Substitutions in a minibinder against RaiA

The target was the ribosome-associated translation inhibitor RaiA from Myxococcia, possibly a single domain of it.

Target sequence: MATKPVVAISFKDIAVNESVRETLDLACARLAEEFPEITRFELTLSPDGSGFAAHAHVTGRNTDVPTHAQAPEIGEAAHALVDKLERQLRKVHDKHIFSPRRDAQKDPAKRRNGE

Starting binder: ESAVARAFRALLELARRNRSGWRERQVERLFREYRRARREGDKRAERRLLRRLLDIAFYFVFTSKDSRDRAEAEELARDVAEYAKRLQ

In silico complex, binder last:
């Protein structure tokens, strides 16, 4: 692997959960293997009411995916985040073909939205 | 018994030990769908169902309270991911 993405995981206003952190590292590593265009994962876990929120901002070549999830327990929030993230990354990946004709006019989703 | 069938059974047992009835039913449903996809030679369905199985394994890595269950789930995730790579 010539280039590994940066994985930044933060626990805001809650104690660090090492098991969840290690599992997020593992999940991000697997996503990076499947989506080599990724250069950075930014993940944040925080309290949300009586439960937890998890936010991700994943960036890379032709890739800018924000997502979030929430759940009553921290592990569930982290899992839901990774599940949603994978689905969104697959959509973006499948729409972007490395090709000379280019996506200079934006991806197909932006064309459908007019902006 | 195939390696994938063993992984399905291990995840089913894991769901039972963690009293996760919803996940238990999910694993049972996915296993039936996987066997059907195998009989029909539907490789796209097989790959999709293995990705769903991998997600369930990760669910238990993220959520199990017992460290042995987490370690078992992590091993299962690794095995399923490896098999999914070969299926491509």
């Amino acid at each position: 692997m010539a280039t590994k993405p940066v994985v930044a995981i933060s626990f805001k206003d809650i104690a660090v959960n090492e098991s969840v952190r290690e599992t997020l590292d593992l999940a991000c590593a697997r996503l990076a293997e499947e989506f080599p265009e990724i250069t950075r994962f930014e993940l944040t876990l925080s309290p949300d009411g009586s439960g937890f929120a998890a936010h991700a901002h994943v960036t890379g070549r032709n890739t800018d995916v924000p997502t979030h999830a929430q759940a009553p327990e921290i592990g569930e929030a982290a899992h839901a985040l990774v599940d949603k993230l994978e689905r969104q990354l697959r959509k973006v990946h499948d729409k972007h073909i490395f090709s000379p004709r280019r996506d200079a006019q934006k991806d197909p989703a932006k064309r459908r939205n007019g902006e | 018994e195939s390696a994938v069938a063993r992984a399905f059974r291990a995840l089913l047992e894991l769901a039972r030990r963690n009293r996760s009835g919803w996940r238990e039913r999910q694993v049972e449903r996915l296993f039936r769908e996987y066997r059907r996809a195998r009989r029909e030679g539907d490789k796209r369905a097989e790959r999709r169902l293995l990705r769903r199985l991998l997600d369930i394994a990760f669910y238990f890595v993220f959520t199990s309270k017992d460290s042995r269950d987490r370690a078992e789930a992590e091993e299962l995730a690794r095995d399923v991911a490896e098999y999914a790579k070969r299926l491509q």

All structures and outcomes here are computed predictions, with no measured affinities behind them.

Mutant 1, R51L + R52D, gave a large predicted loss against the starting binder. Both arginines, on binder helix 3, had sat near like charges: Arg51 against target Arg90, and Arg52 near target Arg87. Removing that repulsion might have been expected to help, but the mutant could not be placed reliably, and the old contacts did not explain why.

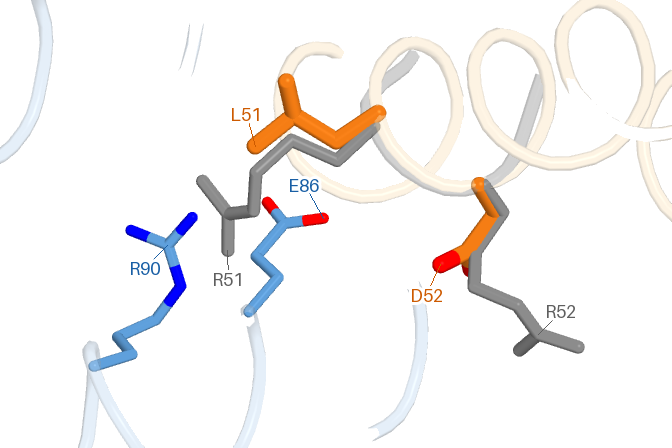
R51L + R52D laid onto the earlier pose near target Glu86 and Arg90, with old side chains gray, new ones orange and target residues blue. Dashes in these pictures mark polar contacts in a single prediction; some don't hold up in repeat predictions, and the text doesn't count them.

Mutant 2, R51L + F62L + R70S + E74I, was far inferior by the score. Phe62 on helix 3 had nestled among target Val20, Thr23, Leu24, Gly75, Ala78, His79 and Val82. On helix 4, Arg70 had hydrogen-bonded to target Ser19, and Glu74 had touched target Leu26. No dependable complex emerged. Shortening residues 62 and 70 may have left both sites poorly engaged.

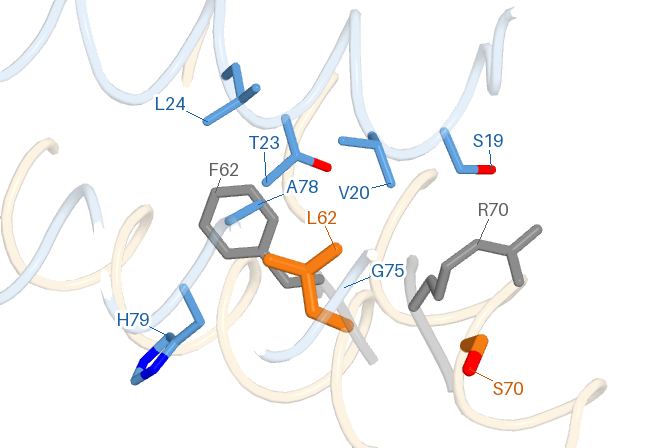
F62L and R70S with target Ser19, Val20, Thr23, Leu24 and His79.

With mutant 3, R51M + D55N + Y59E + F62Y, predicted affinity fell sharply. Binder Asp55 had hydrogen-bonded to target His79, and binder Tyr59 had leaned on the same histidine. The mutant altered both and added a hydroxyl to the ring at 62, in largely nonpolar surroundings. Its placement was uncertain, so no one cause could be identified.

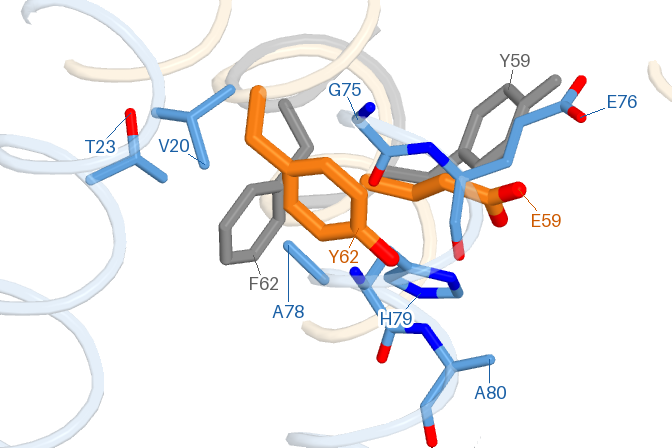
F62Y and Y59E laid onto the earlier pose near target Val20, Thr23, Gly75 and His79.

Mutant 4, R51L + L54V + F58L + R70K, was predicted to weaken binding greatly. On helix 3, Leu54 had only grazed target Arg30, while Phe58 had covered target Thr23, Leu26, Ala27 and Arg30. Smaller side chains may have thinned this cover, though the model found no firm arrangement to inspect.

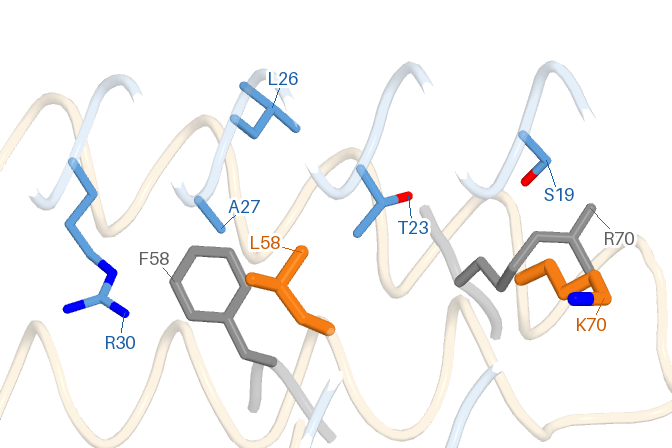
F58L and R70K with target Ser19, Thr23, Leu26, Ala27 and Arg30.

Mutant 5, V61G + E74R, brought a large predicted gain and became the incumbent. Val61 on helix 3 had rested against target Thr23; Gly61 hydrogen-bonded to it through the backbone instead. Where Glu74 had only touched target Leu26, Arg74 lay along target Glu22, Thr23 and Leu26, hydrogen-bonded to Ser19 and Thr23, and formed a salt bridge with Glu22. Binder Arg70 and Arg78 gained contact with target Ser19 and Leu26, respectively, while Asp55 lost its backbone hydrogen bond with target His79. The charge reversal plausibly suited Glu22, and glycine may have allowed a closer approach, but their contributions were not separated.

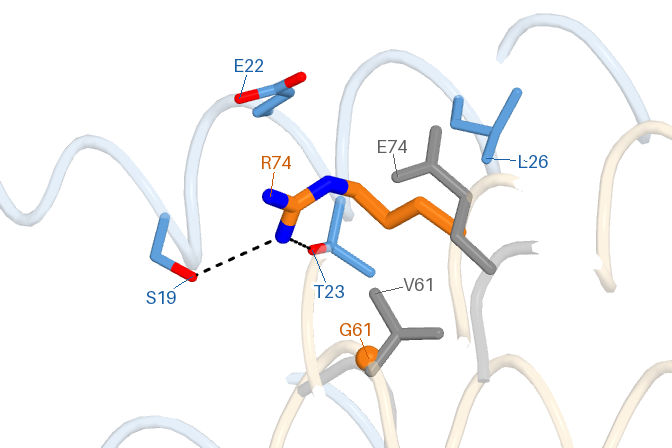
E74R and V61G with target Ser19, Glu22, Thr23 and Leu26.

Mutant 6, R51H + R74P + R78S + A81V, suffered a large predicted loss against the new incumbent. Pro74 kept only the contact with target Leu26, giving up the hydrogen bonds and salt bridge, and proline may also have distorted helix 4. Further along that helix, Ser78 and Val81 lost their contacts with target Leu26 and Arg30, respectively. His51 merely brushed target Arg30 and Glu34.

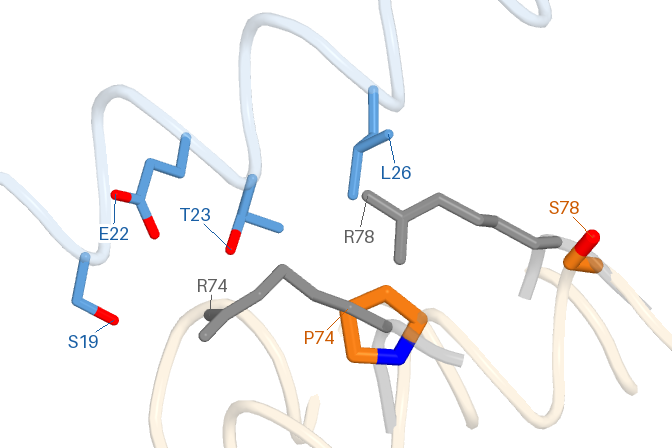
R74P and R78S with target Ser19, Glu22, Thr23 and Leu26.

Mutant 7, R44H + E46M + R48M + F58I, was superior by the score, and all four substitutions passed into the incumbent. Positions 44, 46 and 48 on helix 3 had no lasting target contact before or after. Phe58 had been touching target Thr23, Leu26 and Ala27, whereas Ile58 sat against Ala27 and Arg30. Binder Phe62 now reached target Ala27 too. Binder Asp55 traded its hydrogen bond to target His79 for a salt bridge with Arg30, and had target Glu86 rather than Asp83 as a like-charged neighbour. Binder Arg51 was no longer near target Arg90. The compact isoleucine may have let the helix settle differently, although indirect effects of the other substitutions could not be excluded.

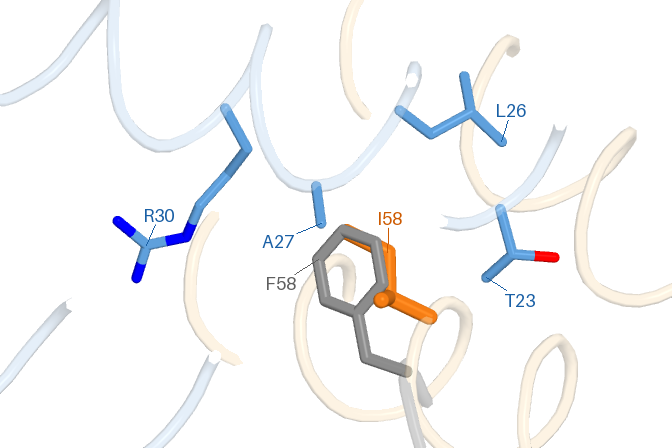
F58I with target Thr23, Leu26, Ala27 and Arg30.

Mutant 8, R51L + F62L, was predicted to weaken binding. Leu51 made fuller contact with target Arg30 than Arg51 had. Leu62, however, lost target Leu24, Ala27 and Val82 while picking up Val20, and binder Arg74 lost its hydrogen bond to the backbone of target Ser19. New salt bridges from the binder's loop residue Lys65 to target Glu73 and Glu76 did not compensate. Leucine probably filled the site less completely than phenylalanine.

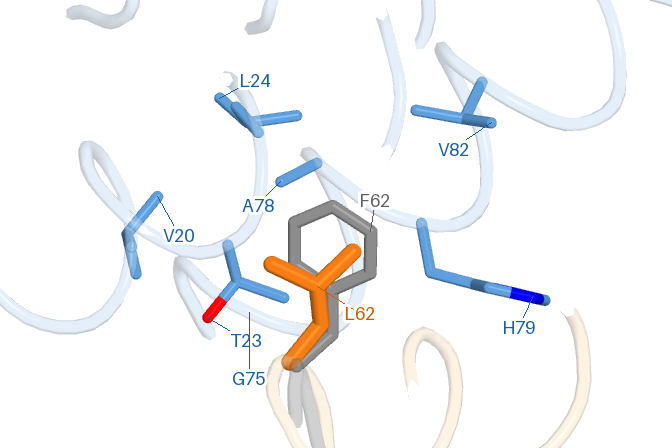
F62L with target Val20, Thr23, Leu24, Gly75, Ala78, His79 and Val82.

For mutant 9, I58D + R78K, predicted affinity dropped steeply. Asp58 exchanged isoleucine's packing against target Ala27 and Arg30 for a salt bridge with Arg30. Binder Asp55 lost its own bridge to that arginine and returned to target His79, and binder Phe62 lost target Ala27. Lys78 gave up only faint contacts. The salt bridge had in effect just moved, apparently at the cost of nonpolar packing.

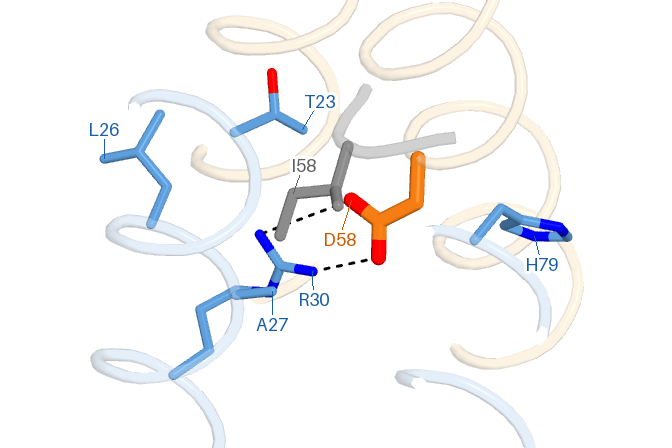
I58D with target Thr23, Leu26, Ala27, Arg30 and His79.

Mutant 10, R70I + R74Y, was far inferior to the incumbent by the score. Ile70 could not replace arginine's hydrogen bond to target Ser19. Tyr74 still lay against target Glu22 and Leu26, but without the hydrogen bonds or salt bridge, and binder Gly61 lost its bond to target Thr23. Bulk alone seemed a poor match for this polar patch.

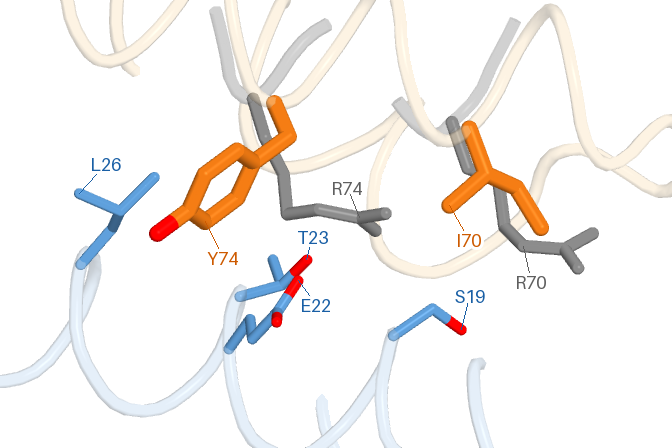
R74Y and R70I with target Ser19, Glu22, Thr23 and Leu26.

Mutant 11, L54D + D55W + I58F + F62S, produced a large predicted loss. Binder Leu54, Asp55 and Ile58 had all engaged target Arg30, and all were replaced, while serine removed the ring at 62. The binding mode was unresolved. Lost nonpolar surface and the removal of Asp55's charge were both plausible causes.

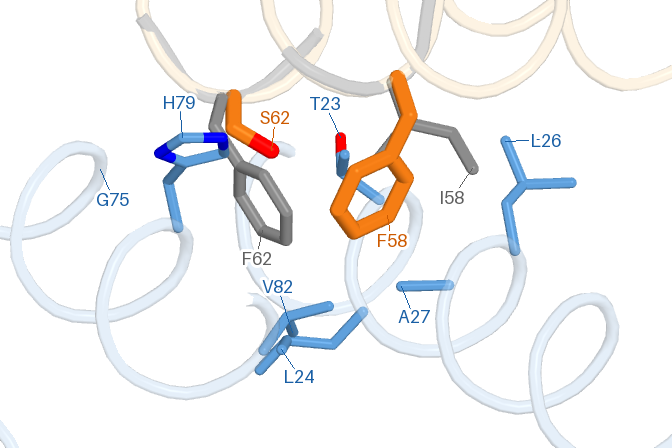
F62S and I58F laid onto the earlier pose near target Thr23, Leu24, Ala27, His79 and Val82.

Mutant 12, I58L + R70K + A73G + R74K, was predicted to weaken binding substantially. Leu58 touched target Leu26 and Ala27 but left Arg30, and Lys70 only skimmed target Ser19. Lys74 kept the salt bridge with target Glu22 and a hydrogen bond to Ser19, but not the one to Thr23. Binder position 73 made no steady contact, though glycine there may have loosened helix 4. Several small costs may have added up.

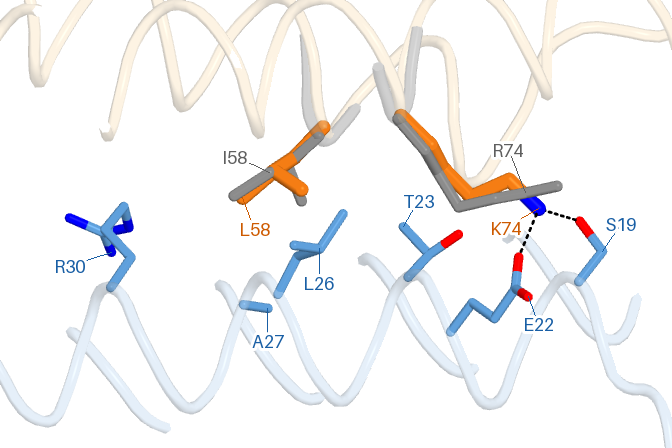
R74K and I58L with target Ser19, Glu22, Thr23, Leu26, Ala27 and Arg30.

Mutant 13, L54I + R74K, left predicted affinity about unchanged, and the incumbent stayed. Ile54 met target Arg30 as leucine had, and binder Arg51 gained contact with target Arg30 and Glu34. Lys74 lost the hydrogen bonds to target Thr23 and the Ser19 backbone, but retained one to Ser19, the Glu22 salt bridge and most of the packing. A long cationic side chain thus appeared sufficient here, suggesting that mutant 12's loss came mainly from its other substitutions.

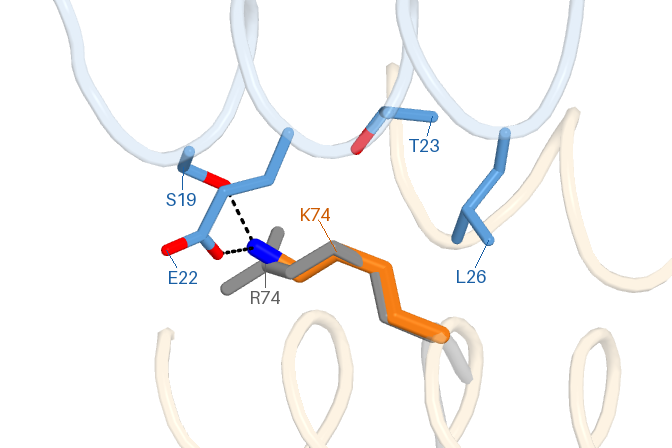
R74K with target Ser19, Glu22, Thr23 and Leu26.

Mutant 14, R70D + R74K, showed a large predicted loss. Asp70 still hydrogen-bonded to target Ser19, and Lys74 bonded to Ser19 and Thr23, but the salt bridge with target Glu22 was gone. Since mutant 13 had tolerated Lys74, aspartate was the likelier cause. Its negative charge may have been unfavourable near Glu22 or drawn the lysine away.

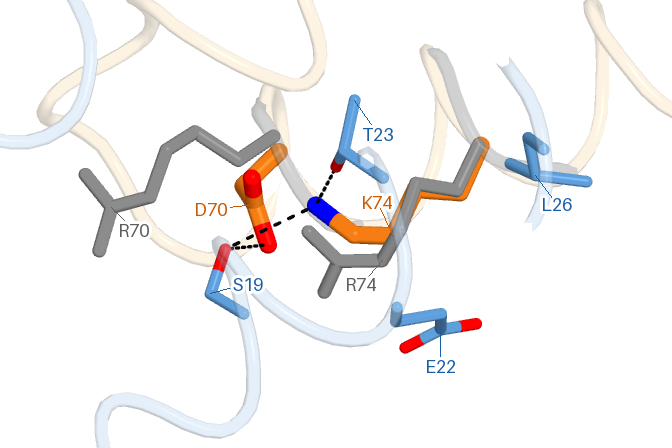
R74K and R70D with target Ser19, Glu22, Thr23 and Leu26.

Predicted affinity fell heavily with mutant 15, G61A + R74A. Ala61 touched target Thr23 but lacked the backbone hydrogen bond, as valine had. Ala74 retained only a glancing contact with target Leu26, and binder Arg70 lost its bond to target Ser19. Stripping these polar contacts probably accounted for the loss.

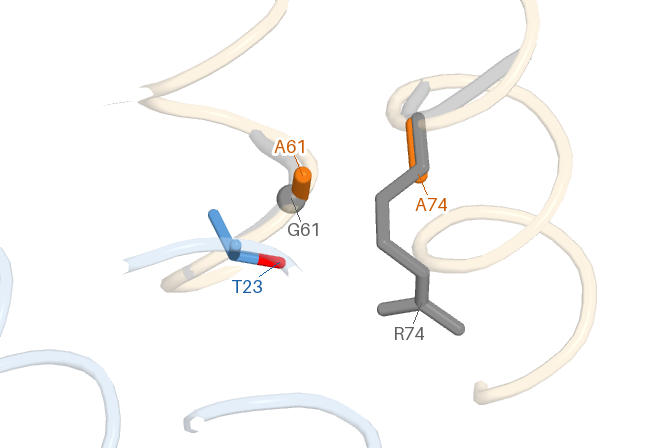
R74A and G61A near target Thr23, with the old binder laid onto the new pose.

Mutant 16, I58T + F62M + A77K + R78K, was much inferior by the score and had no well-defined placement. Ala77 and Arg78 on helix 4 had been marginal contacts near target Leu26. The likelier costs lay on helix 3, where polar threonine and flexible methionine replaced the hydrophobic pair around target Ala27.

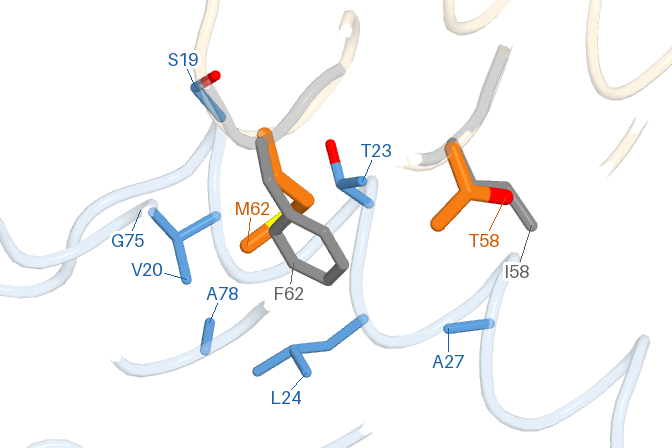
F62M and I58T laid onto the earlier pose near target Val20, Thr23, Leu24, Ala27 and Ala78.

Mutant 17, R51K + Y59R + G61A + F62Y, led to a large predicted loss. It replaced the binder ring resting on target His79, added a methyl beside target Thr23 and put a hydroxyl on the ring at 62. Any of these could have upset a close fit, but the modelled complex was too uncertain to tell.

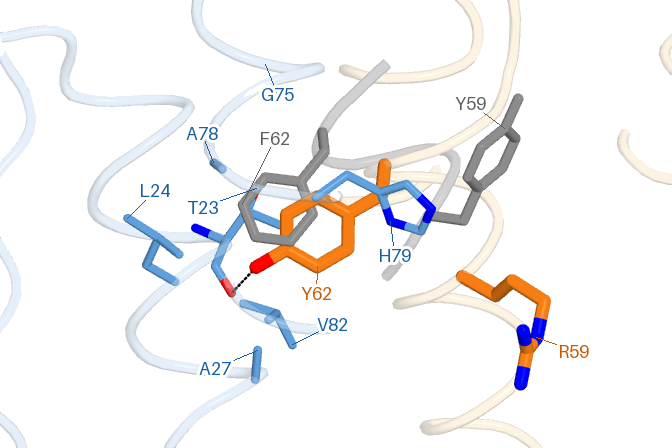
F62Y and Y59R with target Thr23, Leu24, Ala27, His79 and Val82.

Mutant 18, D55L + F62Y, was predicted to weaken binding severely. Leucine could not preserve Asp55's salt bridge with target Arg30, and tyrosine's hydroxyl may have been crowded or left unpaired near target Leu24 and Val82. Again no trustworthy arrangement was obtained.

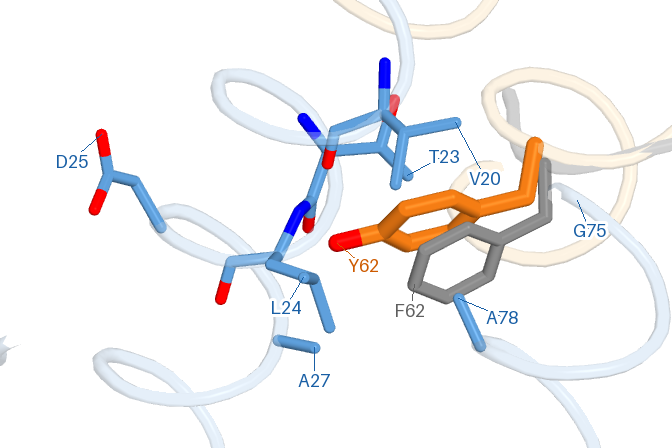
F62Y laid onto the earlier pose near target Val20, Thr23, Leu24, Ala27, Gly75 and Ala78.

With mutant 19, Y59S + G61R + F62S + R74L, predicted affinity fell far below the incumbent's. Both binder rings contacting target His79 were removed, a long side chain replaced the glycine beside target Thr23, and position 74 lost the charge that paired with target Glu22. The model could not position the binder, consistent with disruption at several sites.

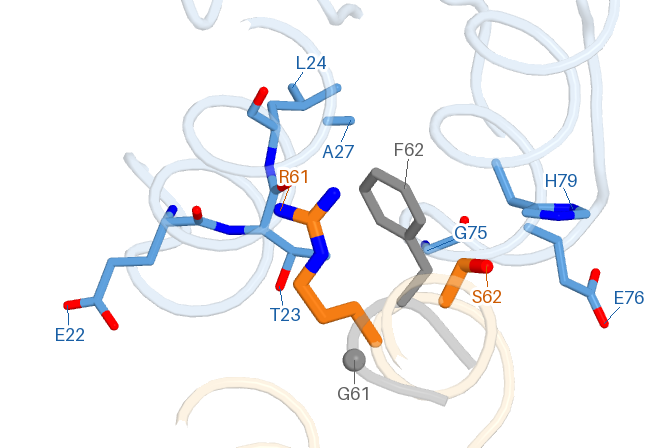
F62S and G61R laid onto the earlier pose near target Glu22, Thr23, Leu24, Ala27 and His79.

The best design overall was mutant 7, carrying R44H + E46M + R48M + F58I + V61G + E74R relative to the start. It was far superior to the starting binder by the score, and its interface was predicted with confidence.

Final binder: ESAVARAFRALLELARRNRSGWRERQVERLFREYRRARREGDKHAMRMLLRRLLDIAIYFGFTSKDSRDRAEARELARDVAEYAKRLQ

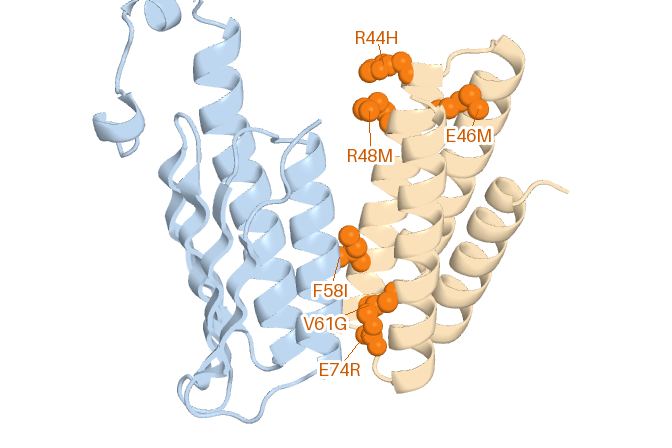
The whole final complex, with the target pale blue, the binder pale orange and side chains that differ from the start as orange spheres.

The predictions favored a hydrophobic centre on binder helix 3 with polar contacts beside it, although no substitution was tested alone. Phenylalanine was preferred at 62, among target Thr23, Leu24, Ala27, Gly75, Ala78, His79 and Val82. Next to it, the favored arrangement had Ile58 against target Ala27 and Arg30, Tyr59 on target His79, and Gly61 offering its backbone to target Thr23. Target Arg30 was also met by leucine or isoleucine at 54 and a salt bridge from Asp55. On helix 4, the predictions favored arginine at 70 for target Ser19, and arginine or lysine at 74 to pair with target Glu22 and hydrogen-bond nearby. They disfavored designs with smaller or hydroxyl-bearing residues at 62, polar residues at 58, any side chain at 61, an acid at 70, or no positive charge at 74.